The target is a FeoA domain protein from Planctomycetota.

Target sequence: MSLIENMNARDAENPSAQPTARGPDVPLSGVAPGQEVILTSISGGRQLQHRLTEMGLVRGSRFRVIANAHRGPFIVSVKDTRLALGRGVVHKILVREFPE

Starting nanobody, numbered sequentially along the chain: QVQLQESGGGLVQAGGSLRLSCAASGSTFSIDAMGWYRQAPGKQRELLASISRDGGTYYADSVKDRFTISRDNAKNTVYLQINSLKPEDTAVYYCNSIEGKDVVQEDGYWGQGTQVTVSS

This is the structural model for those sequences.
């Protein structure tokens, strides 16, 4: 019996495990299309936070950036729903990126 | 402060085309993007396409091969060319605009809607 230790044994083989978000919190405005993120904070006032909550965007929400092409519309997917976010709002939303 | 007026809807045979127009008036300098939604009876309103002030576009996967959004900044007008129409494209089509301060595009200004009906 070979006693070869698996040096790549991270949590990758656990079917319930999800990739964890890593690195610093960054403004949503700079996140590339295709990237999955977790919402870490909102730096706006109560009205902004309330409206985002109504759309399912609260601290801990996971979502994906769909479009952020060069000055184009900012589109995210939240639970398979496409939302177009205001350009003035996306820099007030901080997120942490997941590894691809 | 912004008024949106859609036009160009109507009855069309399957396989046909229509060009929808949305003219914006009022305080149009503050508009960051304009878009098109549709809503069929009993369904949620669906974002189809959006175009930013600088010309960047987005299309929903369901329509990106058949629909084209464009804008004429001199006329403050956005167009949606809808080709190869199918009965399932039957819906009220809405023009919408967003300012930078709006949280989501649904919070912006809306037109009254224009009916598109596609017969088989």
């Amino acid at each position: 019996m070979s006693l070869i230790e698996n040096m790549n044994a991270r949590d990758a083989e656990n079917p319930s495990a999800q990739p964890t978000a890593r690195g610093p919190d960054v403004p949503l405005s700079g996140v590339a299309p295709g990237q999955e993120v977790i919402l870490t904070s909102i730096s706006g006032g109560r009205q902004l936070q309330h409206r985002l909550t109504e759309m399912g965007l609260v601290r801990g929400s996971r979502f994906r950036v769909i479009a952020n092409a060069h000055r184009g519309p900012f589109i995210v997917s939240v639970k398979d729903t496409r939302l177009a976010l205001g350009r003035g709002v996306v820099h007030k939303i901080l997120v942490r990126e997941f590894p691809e | 402060q912004v008024q949106l007026q859609e036009s160009g809807g109507g009855l069309v045979q399957a396989g046909g085309s229509l060009r929808l127009s949305c003219a914006a008036s009022g305080s149009t300098f503050s508009i960051d993007a304009m878009g098109w939604y549709r809503q069929a009876p009993g369904k949620q309103r669906e974002l189809l396409a959006s175009i930013s002030r600088d010309g960047g576009t987005y299309y929903a996967d369901s329509v990106k091969d058949r629909f084209t959004i464009s804008r004429d900044n001199a006329k403050n007008t956005v167009y949606l060319q809808i080709n190869s129409l199918k009965p399932e494209d039957t819906a009220v089509y809405y023009c919408n605009s967003i300012e930078g301060k709006d949280v989501v595009q649904e919070d912006g200004y809306w037109g009254q809607g224009t009916q598109v009906t596609v017969s088989s």

All structures and binding outcomes here are computed predictions, not measurements.

## Variant 1: I51W+S52K

In CDR2, Ile51 only grazed target Pro73, while Ser52 hydrogen-bonded to the backbone of target Arg71 and rested against Gly72. With tryptophan and lysine in their places, the variant ranked far worse than the start. No reliable complex emerged. The larger side chains may have crowded this target loop, though their effects could not be separated.

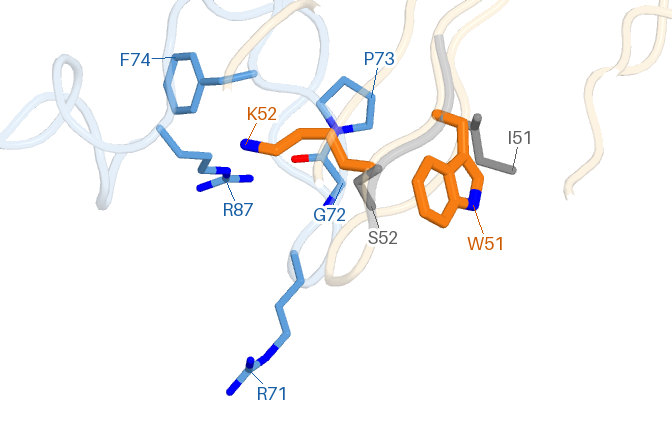
I51W+S52K overlaid on the earlier pose, with old side chains gray, new ones orange, and target Arg71, Gly72, Pro73, Phe74 and Arg87 blue. The close-ups each come from a single predicted structure, whose polar contacts are dashed; only those that persist from model to model count as bonds in the text.

## Variant 2: D102G+Q105G

Two CDR3 residues became glycine: Asp102, which brushed target Gly86 and Val89, and Gln105, which lay against target Ala84 and shared a backbone hydrogen bond with it. The pair scored below the start. Gly102 took over binder Val103's backbone bond to target Gly86, and Gly105 barely reached target Met55. Two extra glycines plausibly made the loop too flexible.

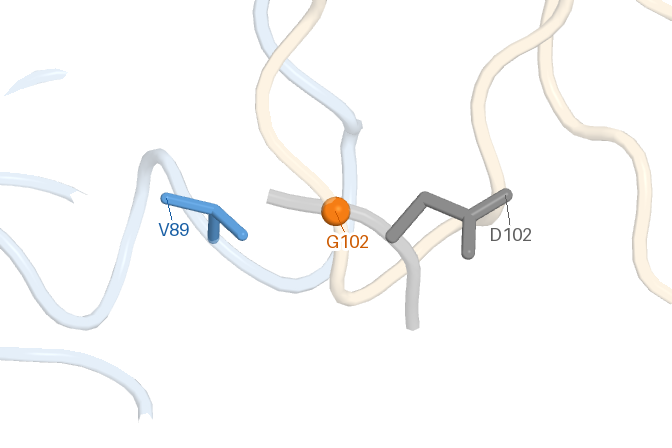
D102G beside target Val89.

## Variant 3: D54S+D107Q

These swaps removed two negative charges: binder Asp54 formed a salt bridge with target Arg71, and Asp107 another with target Arg51. The variant ranked far worse than the start and could not be placed confidently. Lost charge pairing was the likely cause, although either bridge could have mattered more.

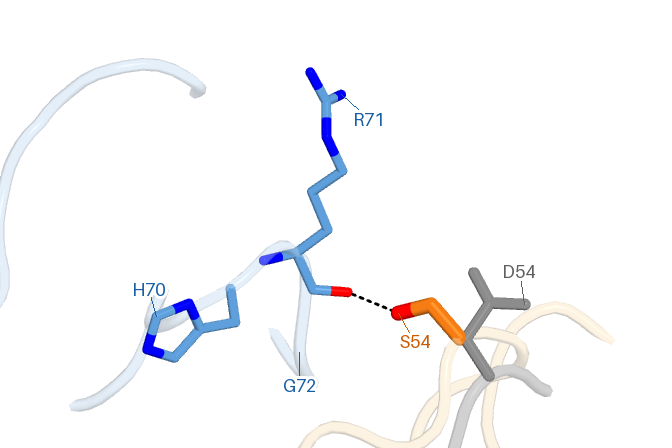
D54S with target His70, Arg71 and Gly72.

## Variant 4: Q105K

Binder Gln105, the backbone partner of target Ala84, became lysine. This ranked worse than the start. Lys105 lay against target Met55 and Leu83 instead, while binder Val103 lost its contacts with target Leu48, Arg51 and Gly86. New bonds elsewhere apparently did not repay the rearrangement.

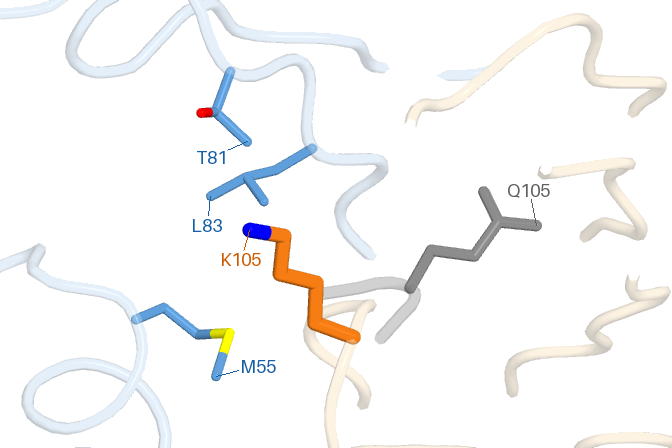
Q105K near target Met55, Thr81 and Leu83, with the old binder overlaid on the new pose.

## Variant 5: S50G

Binder Ser50 sat against target Pro73, and glycine removed its side chain. The result scored far below the start, with no dependable pose. Small as it is, the serine may have supported the proline ring or steadied the start of CDR2.

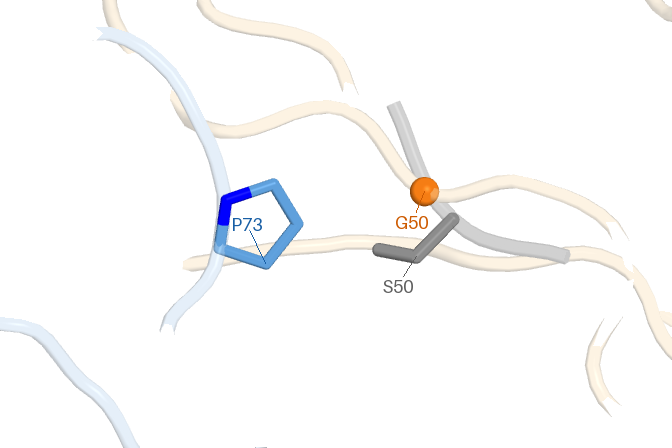
S50G next to target Pro73.

## Variant 6: Y58K

Lysine replaced binder Tyr58, which covered target Pro73 and Ile75 and hydrogen-bonded to Arg82. The swap ranked far worse than the start and left the binding mode uncertain. Lysine lacks a broad ring for this hydrophobic patch, and its charge was probably unwelcome near the arginine.

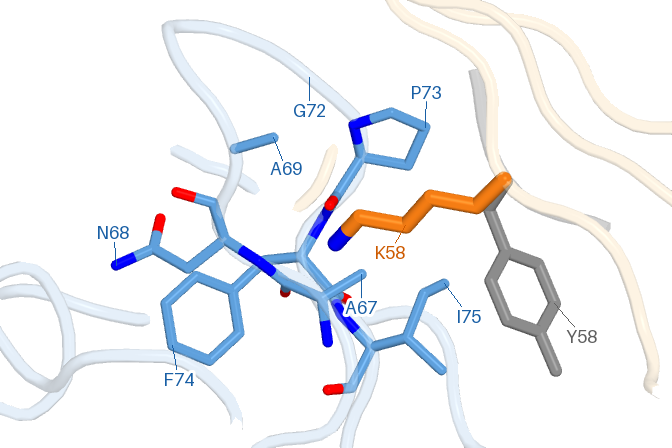
Y58K overlaid on the earlier pose, with target residues including Pro73, Phe74 and Ile75.

## Variant 7: I98V+G100L

Binder Ile98 lightly touched target Ala84, Leu85 and Gly86, and Gly100 shared a backbone hydrogen bond with target Gly88. Changing them to valine and leucine gave a design that scored below the start. Without a trustworthy pose, contacts could not explain this; shortening an already marginal side chain at 98 was one possibility.

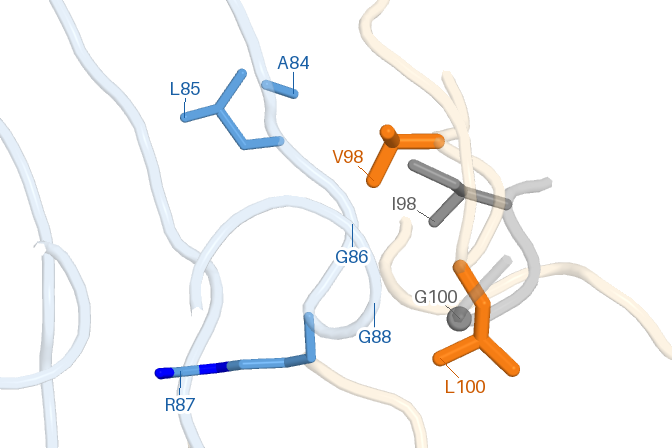
I98V+G100L along target Ala84 through Gly88.

## Variant 8: S50G+D102E

Binder Ser50, against target Pro73, again became glycine, while Asp102, at the edge of target Gly86 and Val89, grew to glutamate. The combination ranked far worse than the start and yielded no convincing complex. S50G alone had done the same, so glutamate evidently offered no rescue.

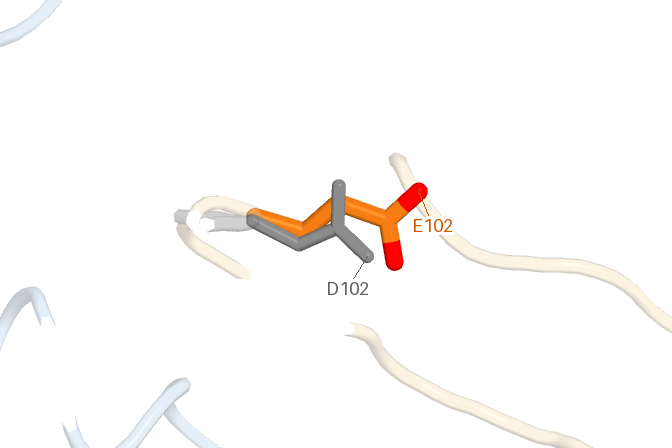
D102E, with no target residue near enough to draw.

## Variant 9: I98L+G100Q

Leucine replaced binder Ile98, which skimmed target Ala84 through Gly86, and glutamine replaced Gly100, the backbone partner of target Gly88. This ranked better than the start and became the best design so far. Leu98 settled against target Ala84, and Gln100 kept the backbone bond. Leucine's different branching may have fitted the strand more closely, though neither swap was tested alone.

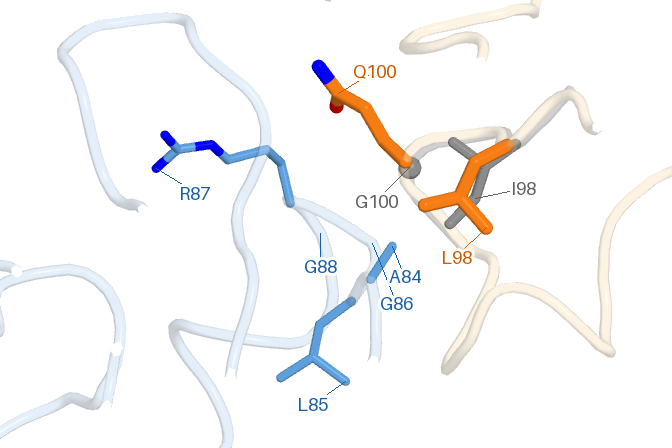
I98L+G100Q along target Ala84 through Gly88.

## Variant 10: S52W

Tryptophan replaced binder Ser52, which bonded to the backbone of target Arg71 and touched Gly72 and Pro73. It scored below the best design so far. Trp52 reached target Arg87 but lacked the hydrogen bond, and the binder shifted, pulling its Leu47 off target Ile75 and Arg82 and its Ser50 off Pro73. The ring was probably too bulky.

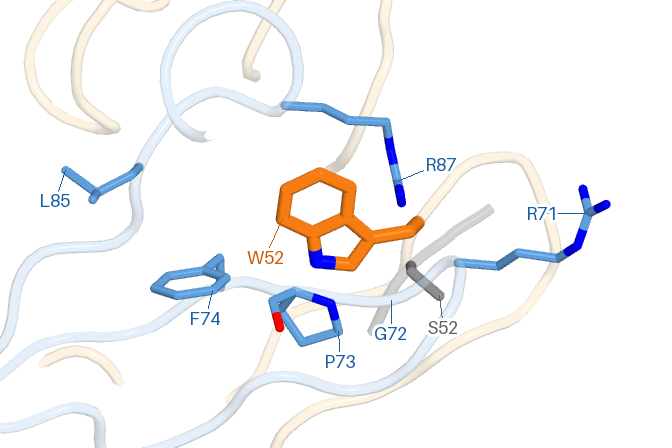
S52W among target Arg71 through Phe74, Leu85 and Arg87.

## Variant 11: D32N+I51Y

Binder Asp32, in CDR1, barely met target Arg87, and Ile51 barely met target Pro73. With asparagine and tyrosine there, the variant ranked far worse than the best design so far. Neither new residue held a steady target contact, and binder Leu47 left target Arg82. Lost charge, added bulk or both could have been responsible.

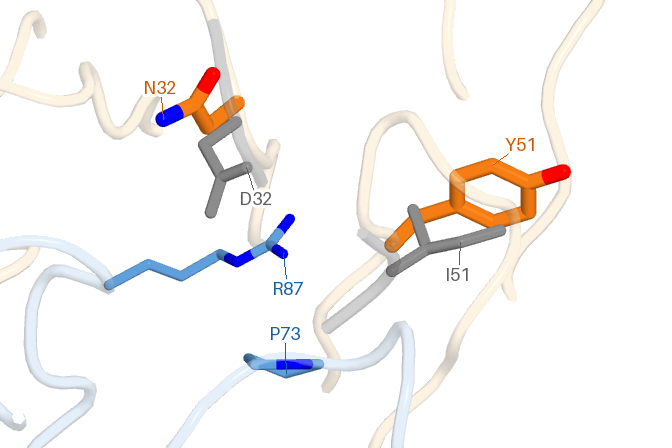
D32N+I51Y with target Pro73 and Arg87.

## Variant 12: I51F

Only binder Ile51, with its glancing contact to target Pro73, changed here. Phenylalanine scored far below the best design so far and gave no reliable pose. Every variant with an aromatic at 51 had now fared badly. This position usually points into a nanobody's core, so a ring may have distorted CDR2.

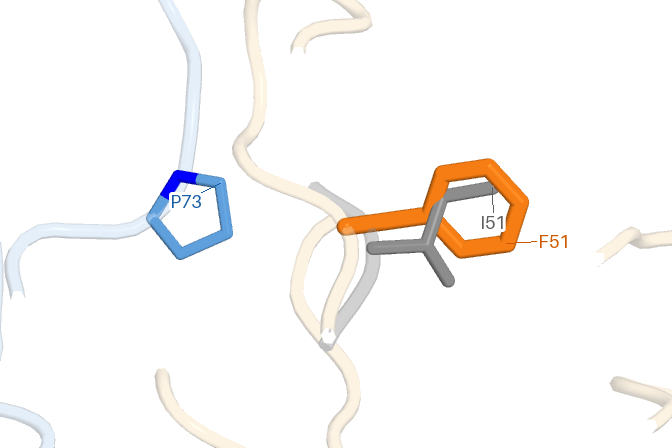
I51F overlaid on the earlier pose beside target Pro73.

## Variant 13: R53S+Q100L

Binder Arg53, which had no lasting target contact, became serine, and Gln100, backbone-bonded to target Gly88, became leucine. The variant scored above the best design so far, and both swaps were carried forward.

Leu100 leaned on target Lys92, and binder Ala33 met target Leu85. Binder Asp54 gained hydrogen bonds to target Arg71 and Gly72 as Ser52 lost its bond to Arg71. The gain could have reflected nonpolar packing, less positive charge near an arginine-rich surface, or both. Leucine at 100, also present in variant 7, was evidently acceptable in this setting.

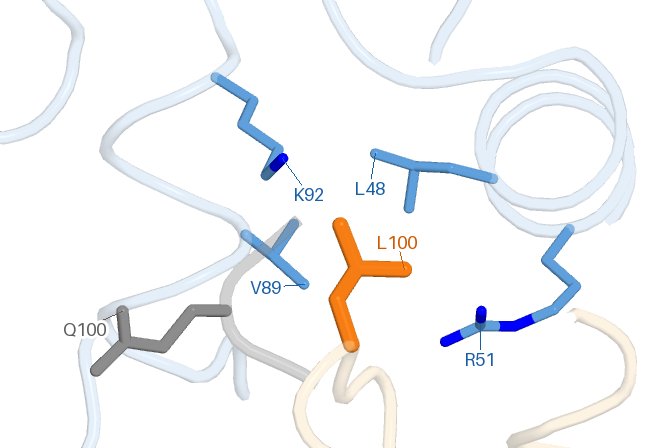
Q100L near target Leu48, Arg51, Val89 and Lys92, with the old binder overlaid on the new pose.

## Variant 14: D32K+N96A

Binder Asp32 now touched target Gly86 and bonded to the backbone of Arg87, while binder Asn96 had no steady target partner. Swapping in lysine and alanine produced a variant that ranked far worse than the best design so far. Its placement was uncertain. Lysine may have been repelled by target Arg87, or alanine may have unsettled the base of CDR3.

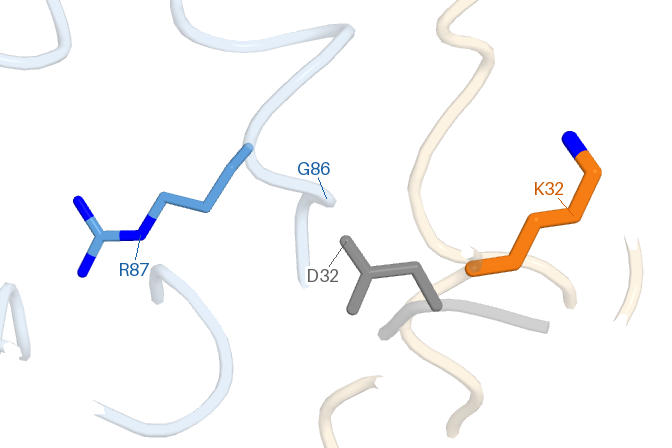
D32K overlaid on the earlier pose beside target Gly86 and Arg87.

## Variant 15: L100P

Proline replaced binder Leu100, which rested on target Lys92. This single swap ranked better, giving a new best design so far. Pro100 nestled against target Gly88, Val89 and Lys92, and the backbones of binder Pro100 and Lys101 both hydrogen-bonded to target Arg51. Proline's rigidity likely favored a turn that presented backbone carbonyls to the arginine.

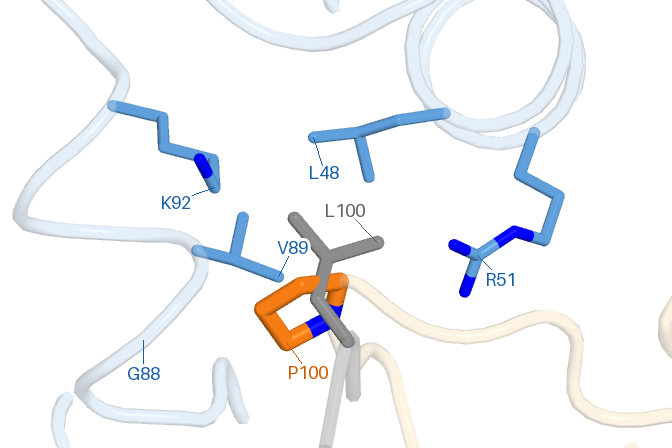
L100P among target Leu48, Arg51, Gly88, Val89 and Lys92.

## Variant 16: E106V

Binder Glu106, which made no persistent target contact, became valine. The variant scored far below the best design so far, without a credible pose. Direct contacts did not explain this. The glutamate may have helped shape CDR3 or complemented the site's positive charge from a distance.

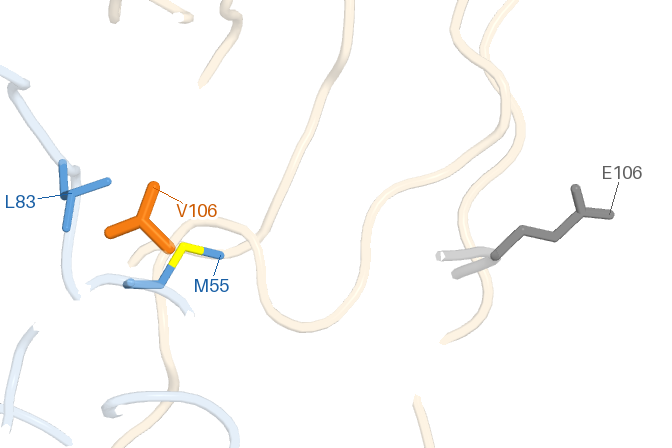
E106V overlaid on the earlier pose near target Met55 and Leu83.

## Variant 17: K101E

This swap reversed the charge of binder Lys101, whose backbone bonded to target Arg51. It ranked far worse than the best design so far. The pose moved, Glu101 only brushed target Val89, and binder Tyr37 lost target Leu83 and Ala84. Negative charge was therefore not helpful everywhere, and here it may have reshaped the loop.

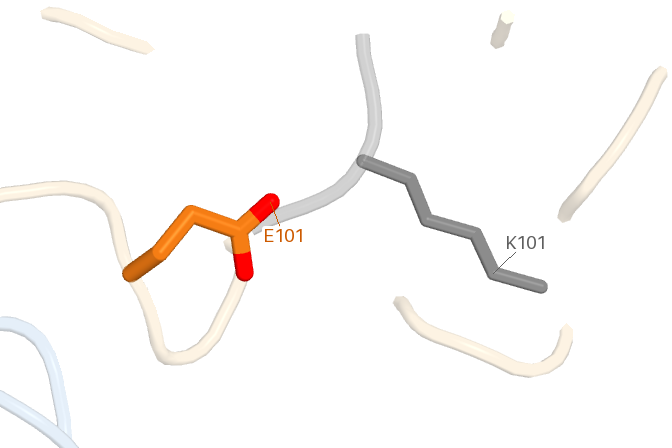
K101E with the old binder overlaid on the new pose and no target residue close enough to show.

## Variant 18: S52D+Y109L

Aspartate replaced binder Ser52, which bonded to target Gly72 and touched Pro73, and leucine replaced Tyr109, which lay across target Arg51 and Met55. Together they scored below the best design so far. Asp52 kept the serine's contacts, but neighboring Asp54 lost some of its own, and Leu109 merely grazed target Glu54. Either the missing ring or the adjacent acids could have been costly.

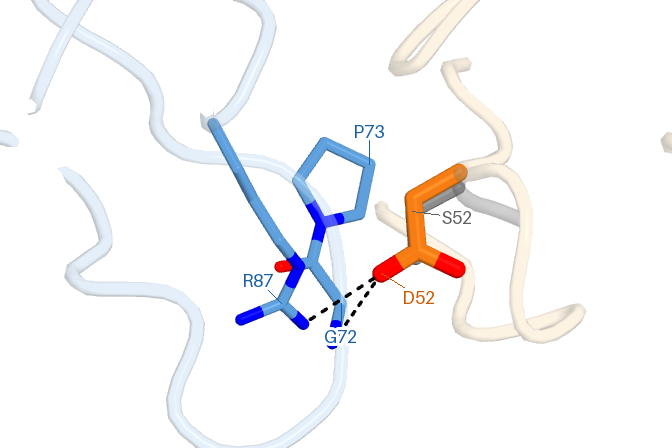
S52D with target Gly72, Pro73 and Arg87.

## Variant 19: F29S+P100L

Binder Phe29, with no steady target contact, became serine. Pro100, which engaged target Arg51, Gly88, Val89 and Lys92, returned to leucine. The variant ranked far worse than the best design so far.

Ser29 stayed off the target, Leu100 moved onto target Arg87 and Gly88, and the backbone bonds from binder positions 99 and 100 to target Arg51 disappeared. Losing the proline probably contributed, given variant 15, and removing Phe29 may also have loosened CDR1.

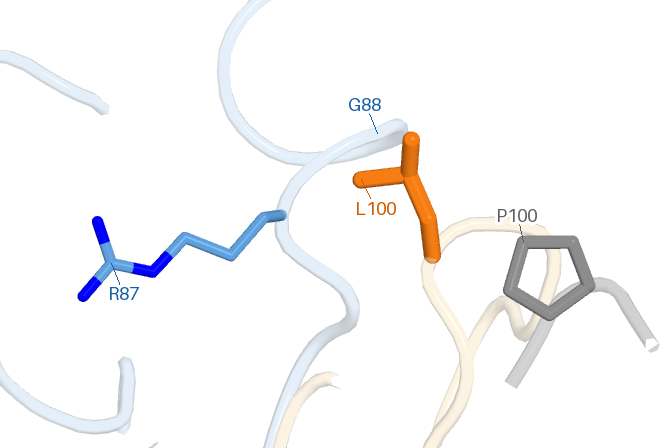
P100L near target Arg87 and Gly88, with the old binder overlaid on the new pose.

## The final design

Variant 15 was the overall best. It carried R53S+I98L+G100P relative to the start and ranked far better than that design.

Final sequence: QVQLQESGGGLVQAGGSLRLSCAASGSTFSIDAMGWYRQAPGKQRELLASISSDGGTYYADSVKDRFTISRDNAKNTVYLQINSLKPEDTAVYYCNSLEPKDVVQEDGYWGQGTQVTVSS

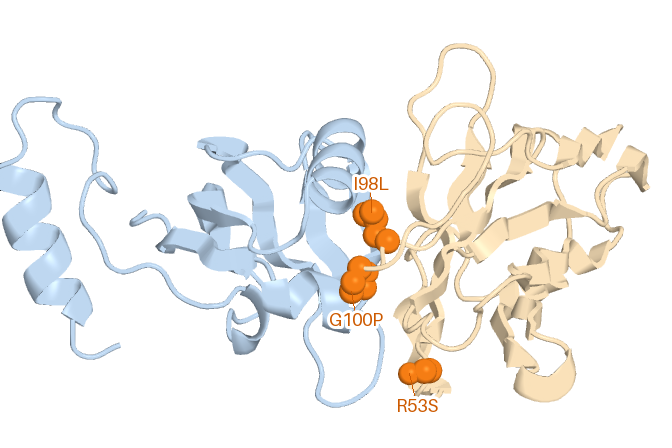
The final complex, with the target pale blue, the binder pale orange and side chains that differ from the start as orange spheres.

The predictions favor a CDR3 with leucine at 98, against target Leu52, Met55 and Leu85, and proline at 100, the only improvement isolated by a single swap. Target Arg51 is the hub of this modelled region, taking backbone hydrogen bonds from binder residues 99 to 101 and a salt bridge from Asp102. The binder's aromatic Tyr109 and Trp110 cover target Met55.

Around target Arg71 through Ile75, they favor small serines at binder positions 50 and 52, aspartate at 54 and tyrosine at 58. Binder Asp32 meets target Arg87, and framework Tyr37, Gln44 and Leu47 line the target strand from Thr81 to Ala84.

For predicted binding, avoid aromatics at binder positions 51 and 52, glycine at 50, and lysine at 58, 105 and possibly 32. Keep Lys101 and Glu106 too: changing either was very costly, although neither side chain made a steady target contact.